Mutating a minibinder against ribosome maturation factor RimM

The target was RimM from Chloroflexota, or possibly one domain of it, a protein that helps the small ribosomal subunit mature. The site consisted of strands and adjoining loops bearing both nonpolar and charged side chains.

Target sequence: MTNEKKQGSPKGESIYLAVGFLRRPHGVMGEIIMDLHTDFPERLKPGRKLYLGPQHEAFTLGSVRNHGNGMLIKIRGCDTPESVGKYRNTWVYTKSTEVPALPEGQVYKYELIGLNVIDDSGNELGSVTEIIETGANDVYVVRADKKEILLPAIPDVILKVDMKKKLITVHLIDGL

Starting sequence of the 63-residue binder: MSELERRNRRRFEQLRRLLPRDGRWRVSEDAMGAVAEYPDHVIEFRYDRRTGRIVARPFRPRR

Predicted starting complex, target first:
Amino acid sequence: MTNEKKQGSPKGESIYLAVGFLRRPHGVMGEIIMDLHTDFPERLKPGRKLYLGPQHEAFTLGSVRNHGNGMLIKIRGCDTPESVGKYRNTWVYTKSTEVPALPEGQVYKYELIGLNVIDDSGNELGSVTEIIETGANDVYVVRADKKEILLPAIPDVILKVDMKKKLITVHLIDGL
Amino acid sequence: MSELERRNRRRFEQLRRLLPRDGRWRVSEDAMGAVAEYPDHVIEFRYDRRTGRIVARPFRPRR
């Protein structure tokens, strides 16, 4: 399948965000095992509209329940293993415009790609080119020309994120 | 060593300093990957030659 995933442009310009990966059918009622790929699994509730595969085919989430480190989900309209089996090894997405607003002062990671970065003395450091998710603190990769600086996404380092100015103000710690 | 390997080792060293120190750390001989091993999980870092980016993949052992 050519362009098997619809990927955004460099620097995180994707309008579809992965939330899970479908493994295989489970049981006889059309459940399918899904590995979780979201920081907000609690938002995967019955009735939610999500998107399947590289074509981003819309579907409505039916039932959900825990299964190991992931979930068993139902796709509304798929009530047999055969009907859901075609979706094995398929990514599940949410649309970036359909994600809930975050509390004031918080932003989604994908919104940070491309922002300009200055230190607390006003020196320009470059722009965010990627975010490395380590499972603990995220790491922002900030690049200008041939220079790269990796910054931990912690309050002592990330002082301000101004989405209107597309600007992040940071405090450089020793040894960077 | 090559210029790419030198840059990758610098990037991996920056990453090491940003990670919890109670883990075991190893960089591959070709500097295309690194591993941070902790008691309850592992983080695998790989340099993707096509994009020039480092991708991190944390793993938790299944129970």

All structures and changes in binding described here were predicted by computation, and none was measured. Each design was made from the best one so far, called the parent sequence, and compared with it. Residues belong to the binder unless marked as the target's.

1. With Leu18 to Ala, in the helix, predicted binding came out far stronger than for the starting sequence, which had no reliable placement on the target. Ala18 packed against target Val139 and Pro152 and made a backbone hydrogen bond to target Asn137. A methyl group probably fitted where leucine was too bulky. This design became the parent.

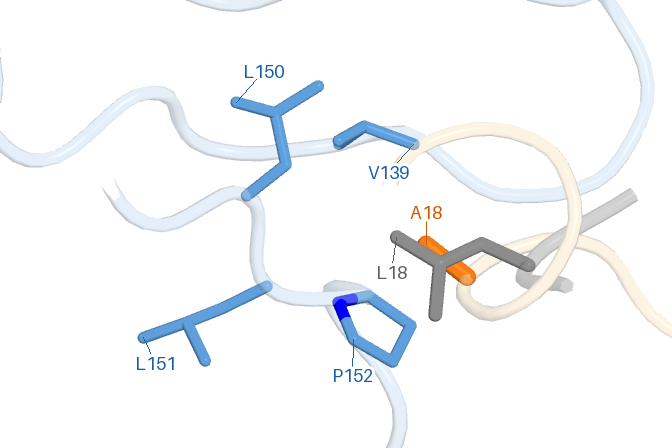
Leu18 to Ala, with the old side chain gray, the new one orange, and target Val139, Leu150, Leu151 and Pro152 blue. These views use one predicted model apiece and draw its polar contacts as dashes; the text goes by what most predictions agree on, which may be fewer bonds.

2. Once Gln14 to Leu was introduced in the helix, the binder was predicted to bind more loosely. Leucine still lay against target Leu150 but could not replace glutamine's hydrogen bonds to the backbone of target Glu148 and Leu150. The binder also shifted, losing contacts with target Thr134, Ala136 and Asn137. The parent was kept.

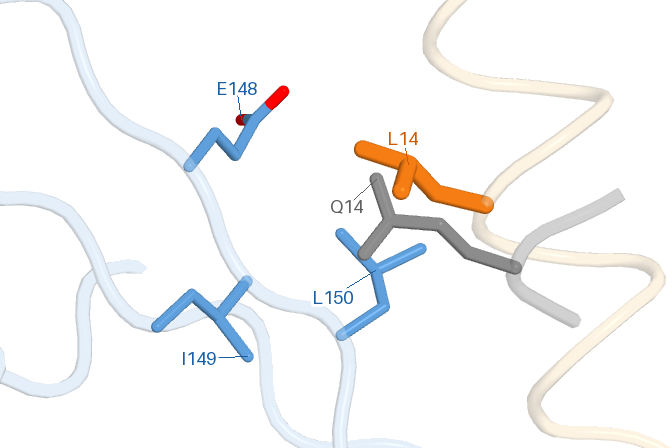
Gln14 to Leu beside target Glu148, Ile149 and Leu150.

3. In the design with Leu15 to Thr, Arg53 to Ser and Ile54 to Lys, the modelled hold on the target was far weaker. In the parent, helix residue Leu15 packed against target Val139 and Leu150, while on the fourth strand Arg53 hydrogen-bonded to target Gln7 and Ile54 grazed target Glu130 and Ile132. No reliable placement remained, and no single mutation could be blamed.

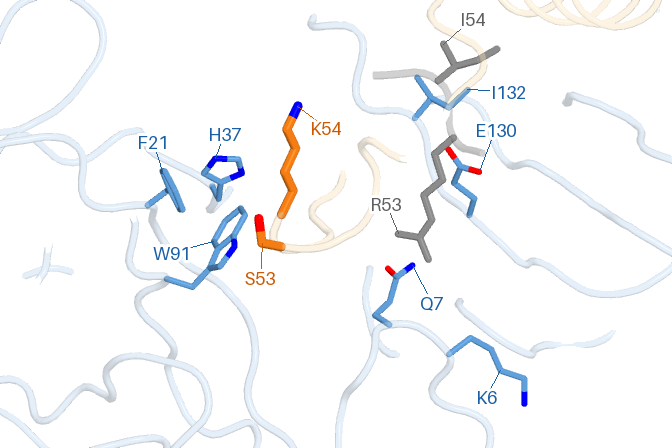
Arg53 to Ser and Ile54 to Lys, laid onto the parent's pose, near target Gln7, Trp91, Glu130 and Ile132.

4. Swapping in Leu15 to Tyr, Ile43 to Asn and Ile54 to Thr left a far weaker predicted binder, with no dependable pose. Ile43, on the third strand, had rested against target Thr134. All three mutations replaced aliphatic side chains with more polar ones, which plausibly spoiled the nonpolar packing.

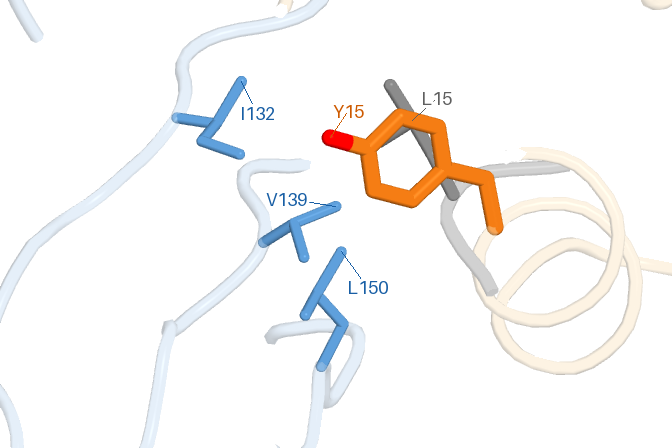
Leu15 to Tyr among target Ile132, Val139 and Leu150.

5. With Ile54 to Trp, computed binding came out weaker than for the parent sequence. Trp54 made a backbone hydrogen bond to target Glu130, but isoleucine's light contact with target Ile132 disappeared. The large ring may have fitted that nonpolar neighbour less well.

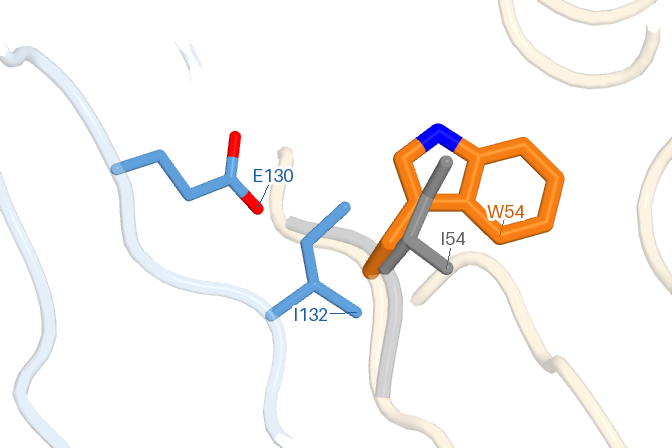
Ile54 to Trp near target Glu130 and Ile132, with the old binder laid onto the new pose.

6. Once Gln14 to Arg, Leu15 to Glu and Arg53 to Asp were made, the binder was expected to bind far more loosely, and it could not be placed reliably. Leu15 had lain against nonpolar target Val139 and Leu150, and Arg53 against acidic target Glu130. Carboxylates probably suited neither spot, although their effects were not separated from that of Arg14.

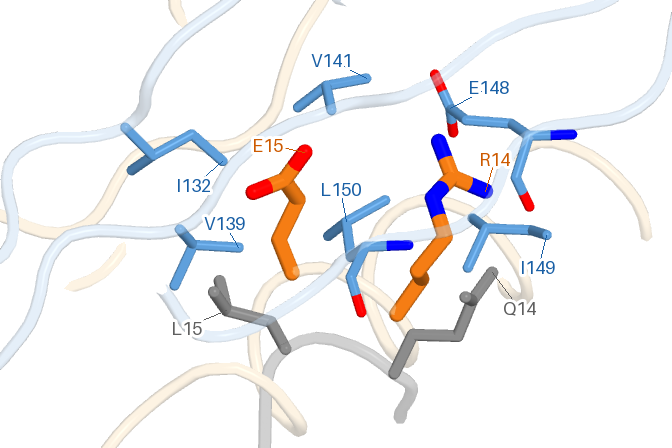
Gln14 to Arg and Leu15 to Glu, laid onto the parent's pose, beside target Val139, Glu148 and Leu150.

7. In the design with Gln14 to Leu, Arg50 to Val and Ile54 to Leu, the predicted hold was stronger. Leu14 packed against target Glu148 and Leu150, and Leu54 against target Ile132, which isoleucine had only brushed. Loop position 50 made no steady contact before or after. As the binder shifted, Ala18 traded target Asn137, Val139 and Pro152 for target Leu150. Since Leu14 alone had been unfavorable, the gain apparently depended on one or both companion mutations. All three were carried forward.

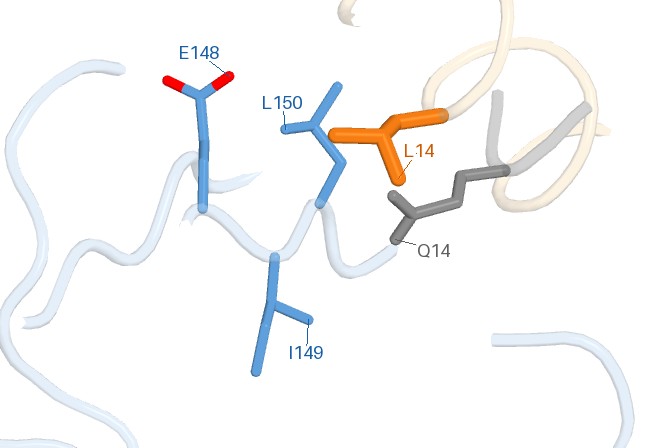
Gln14 to Leu with target Glu148, Ile149 and Leu150.

8. Swapping in Ala18 to Gly and Leu54 to Val made predicted binding far weaker than for the new parent and left the pose uncertain. Each mutation removed a carbon from a nonpolar contact, with target Leu150 and Ile132 respectively. Glycine may also have destabilized the helix.

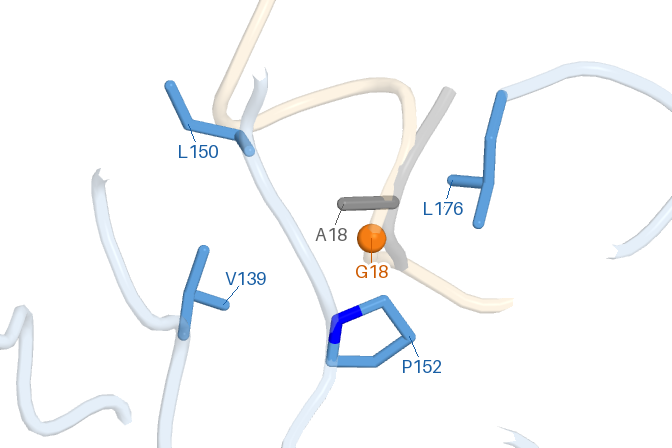
Ala18 to Gly, laid onto the parent's pose, near target Val139, Leu150, Pro152 and Leu176.

9. With Arg11 to Ile, Leu54 to Met and Ala56 to Met, modelled binding came out far weaker, with no trustworthy placement. Arg11, in the helix, had formed salt bridges with target Glu130 and Glu148, which isoleucine could not do. The methionines might also have crowded the fourth strand, where Leu54 had met target Ile132 and Ala56 had skimmed target Ile132 through Thr134.

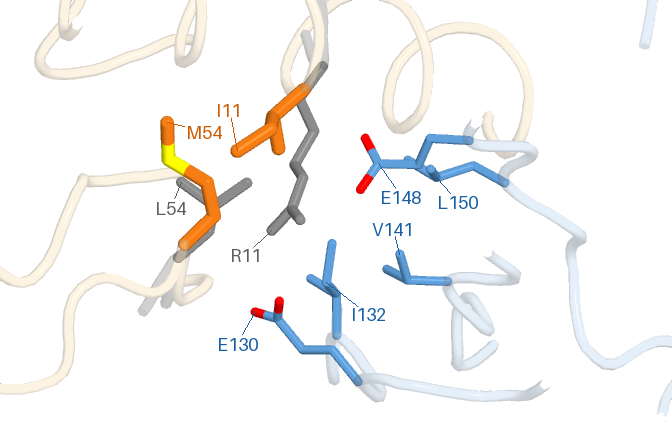
Arg11 to Ile and Leu54 to Met, laid onto the parent's pose, near target Glu130, Ile132 and Glu148.

10. Once Ala18 to Asp was introduced, the binder was predicted to bind far more loosely and had no clear pose. Alanine had sat against target Leu150, and a larger, charged group was probably costly to bury there. This single mutation showed how sensitive the position was.

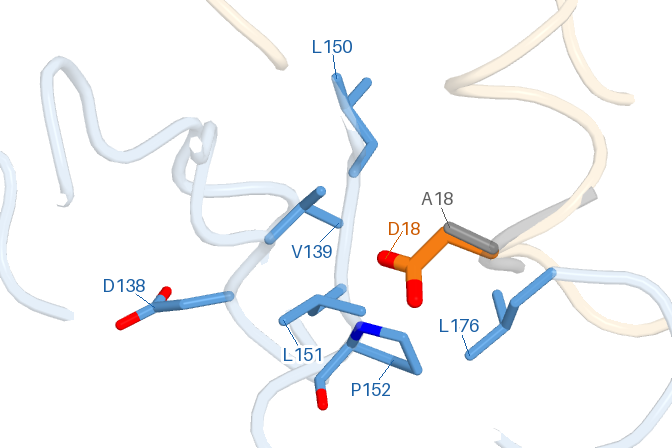
Ala18 to Asp, laid onto the parent's pose, beside target Asp138, Val139, Leu150 and Pro152.

11. In the design with Leu14 to Lys and Asp48 to Met, the computed hold was far weaker. Leu14 had packed against target Glu148 and Leu150, while Asp48, on the third strand, had just reached target Trp91. With no reliable new pose, the contacts did not reveal which mutation mattered.

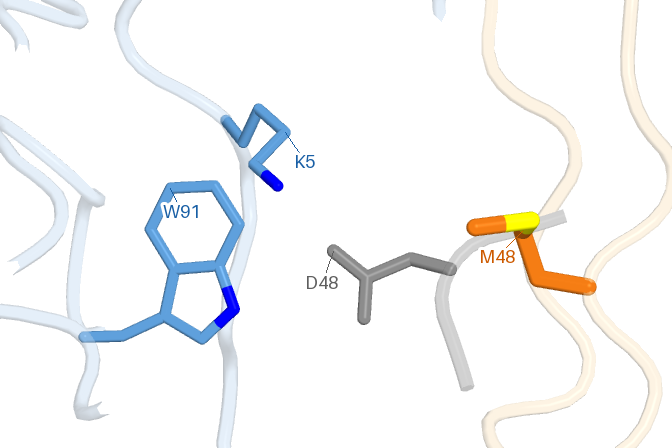
Asp48 to Met, laid onto the parent's pose, near target Lys5 and Trp91.

12. Swapping in Arg11 to Leu and Ala56 to His left a far weaker predicted binder of uncertain placement. Leucine could not pair with target Glu130 and Glu148 as arginine had, and histidine may have been too large beside target Ile132 through Thr134.

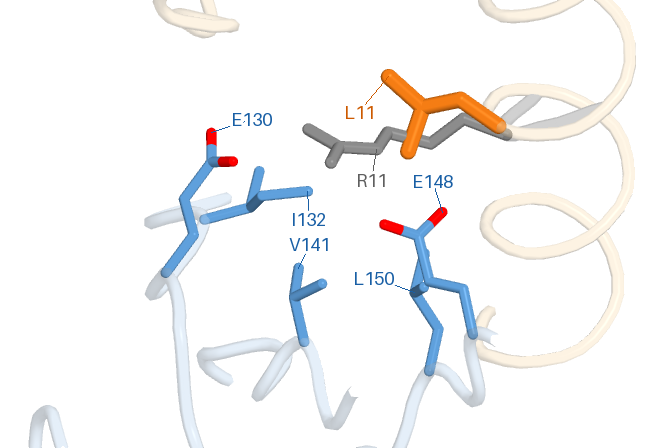
Arg11 to Leu, laid onto the parent's pose, among target Glu130, Val141 and Glu148.

13. With Ala18 to Gln, Val50 to Glu and Arg53 to Met, predicted binding came out far weaker, and no dependable pose emerged. Val50 had lacked a steady partner, so likelier causes were a long polar side chain beside target Leu150 or the loss of Arg53's positive charge beside target Glu130.

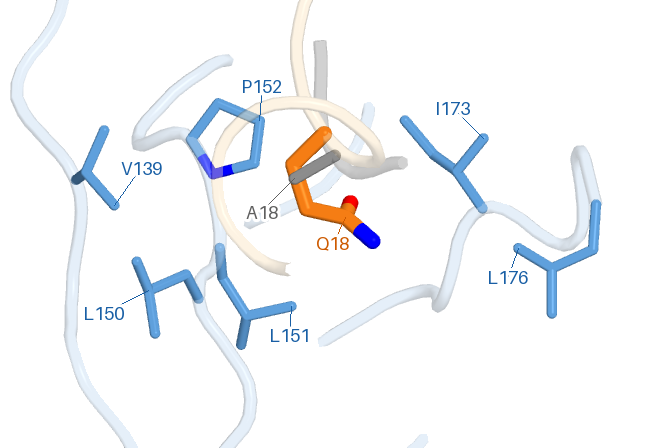
Ala18 to Gln near target Val139, Leu150, Pro152 and Leu176.

14. Once Leu14 to Glu and Leu54 to Phe were made, the binder was expected to bind far more loosely, without a settled placement. Glu14 may have been repelled by target Glu148, against which leucine had packed. Phe54, like tryptophan earlier, may have fitted poorly against target Ile132.

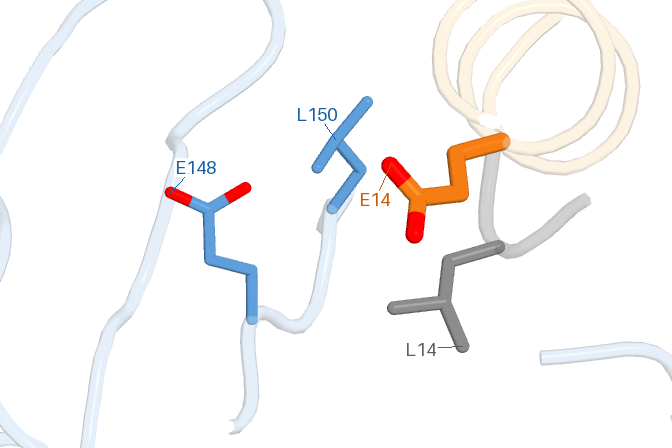
Leu14 to Glu beside target Glu148 and Leu150.

15. In the design with Arg11 to Ala and Arg17 to Asn, the modelled hold was far weaker and the pose unreliable. Helix residue Arg17 had only grazed target Gly175 and Leu176, so losing Arg11's salt bridges seemed the likelier cause.

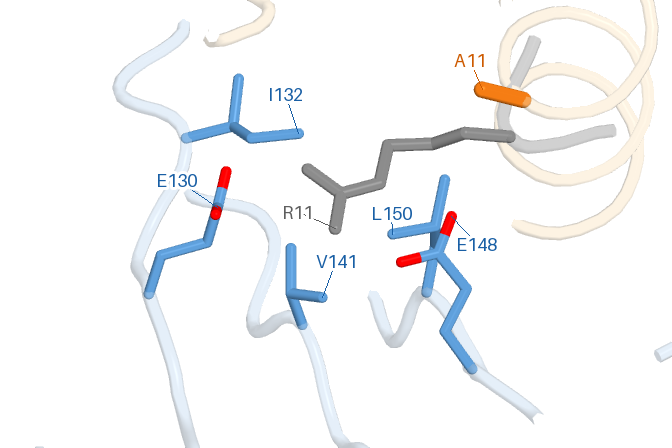
Arg11 to Ala near target Glu130, Val141 and Glu148.

16. Swapping in Gly23 to Ala and His41 to Gly left a stronger predicted binder. Neither position, in a loop and the third strand respectively, touched the target steadily before or after, so the effect was presumably indirect. Ala18 regained its backbone hydrogen bond to target Asn137 and its packing against target Val139, and Pro20 met target Ala136, while Pro58 left target Gly135. Both mutations were kept.

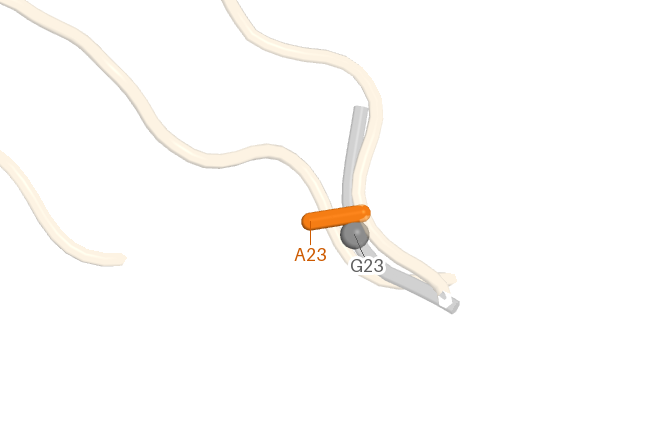
Gly23 to Ala, with the old binder laid onto the new pose and no target residue close enough to draw.

Design 16 was the best overall, with far stronger predicted binding than the start and a confidently modelled interface. It carried Gln14 to Leu, Leu18 to Ala, Gly23 to Ala, His41 to Gly, Arg50 to Val and Ile54 to Leu.

Final sequence: MSELERRNRRRFELLRRALPRDARWRVSEDAMGAVAEYPDGVIEFRYDRVTGRLVARPFRPRR

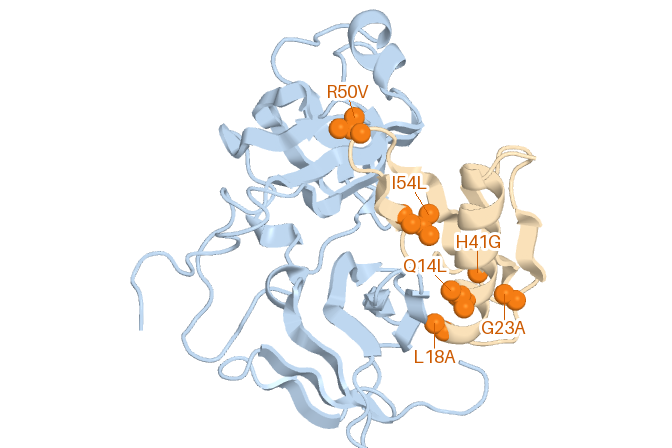
The final complex, with the target pale blue, the binder pale orange and side chains that differ from the start as orange spheres.

The predictions favored a helix presenting Leu14, Leu15 and Ala18 to the nonpolar patch around target Val139 and Leu150. The evidence was clearest at position 18, where alanine far outperformed both leucine and aspartate. Arg11 bridged target Glu130 and Glu148, and Arg53 lay against target Glu130. Every design that replaced Arg11, Leu15 or Arg53 fared far worse, though each also carried other mutations.

On the strands, the predictions favored a medium aliphatic side chain at position 54, with leucine against target Ile132. In the final model, Ile43, Phe45 and Ala56 packed against target Thr134, whose backbone hydrogen-bonded to that of Phe59. Val55 and Arg57 met target Trp91, and Val50 reached target Pro54 through His56, but none of these supporting positions was tested alone.

Overall, the predictions favored keeping positions 11 and 53 positive, 15 and 54 aliphatic, and 18 and probably 56 as small as alanine. They argued against bulk or negative charge at 18, aromatic rings at 54 and, less certainly, glycine at 18, polar residues at 15 and acidic residues facing the target's glutamates.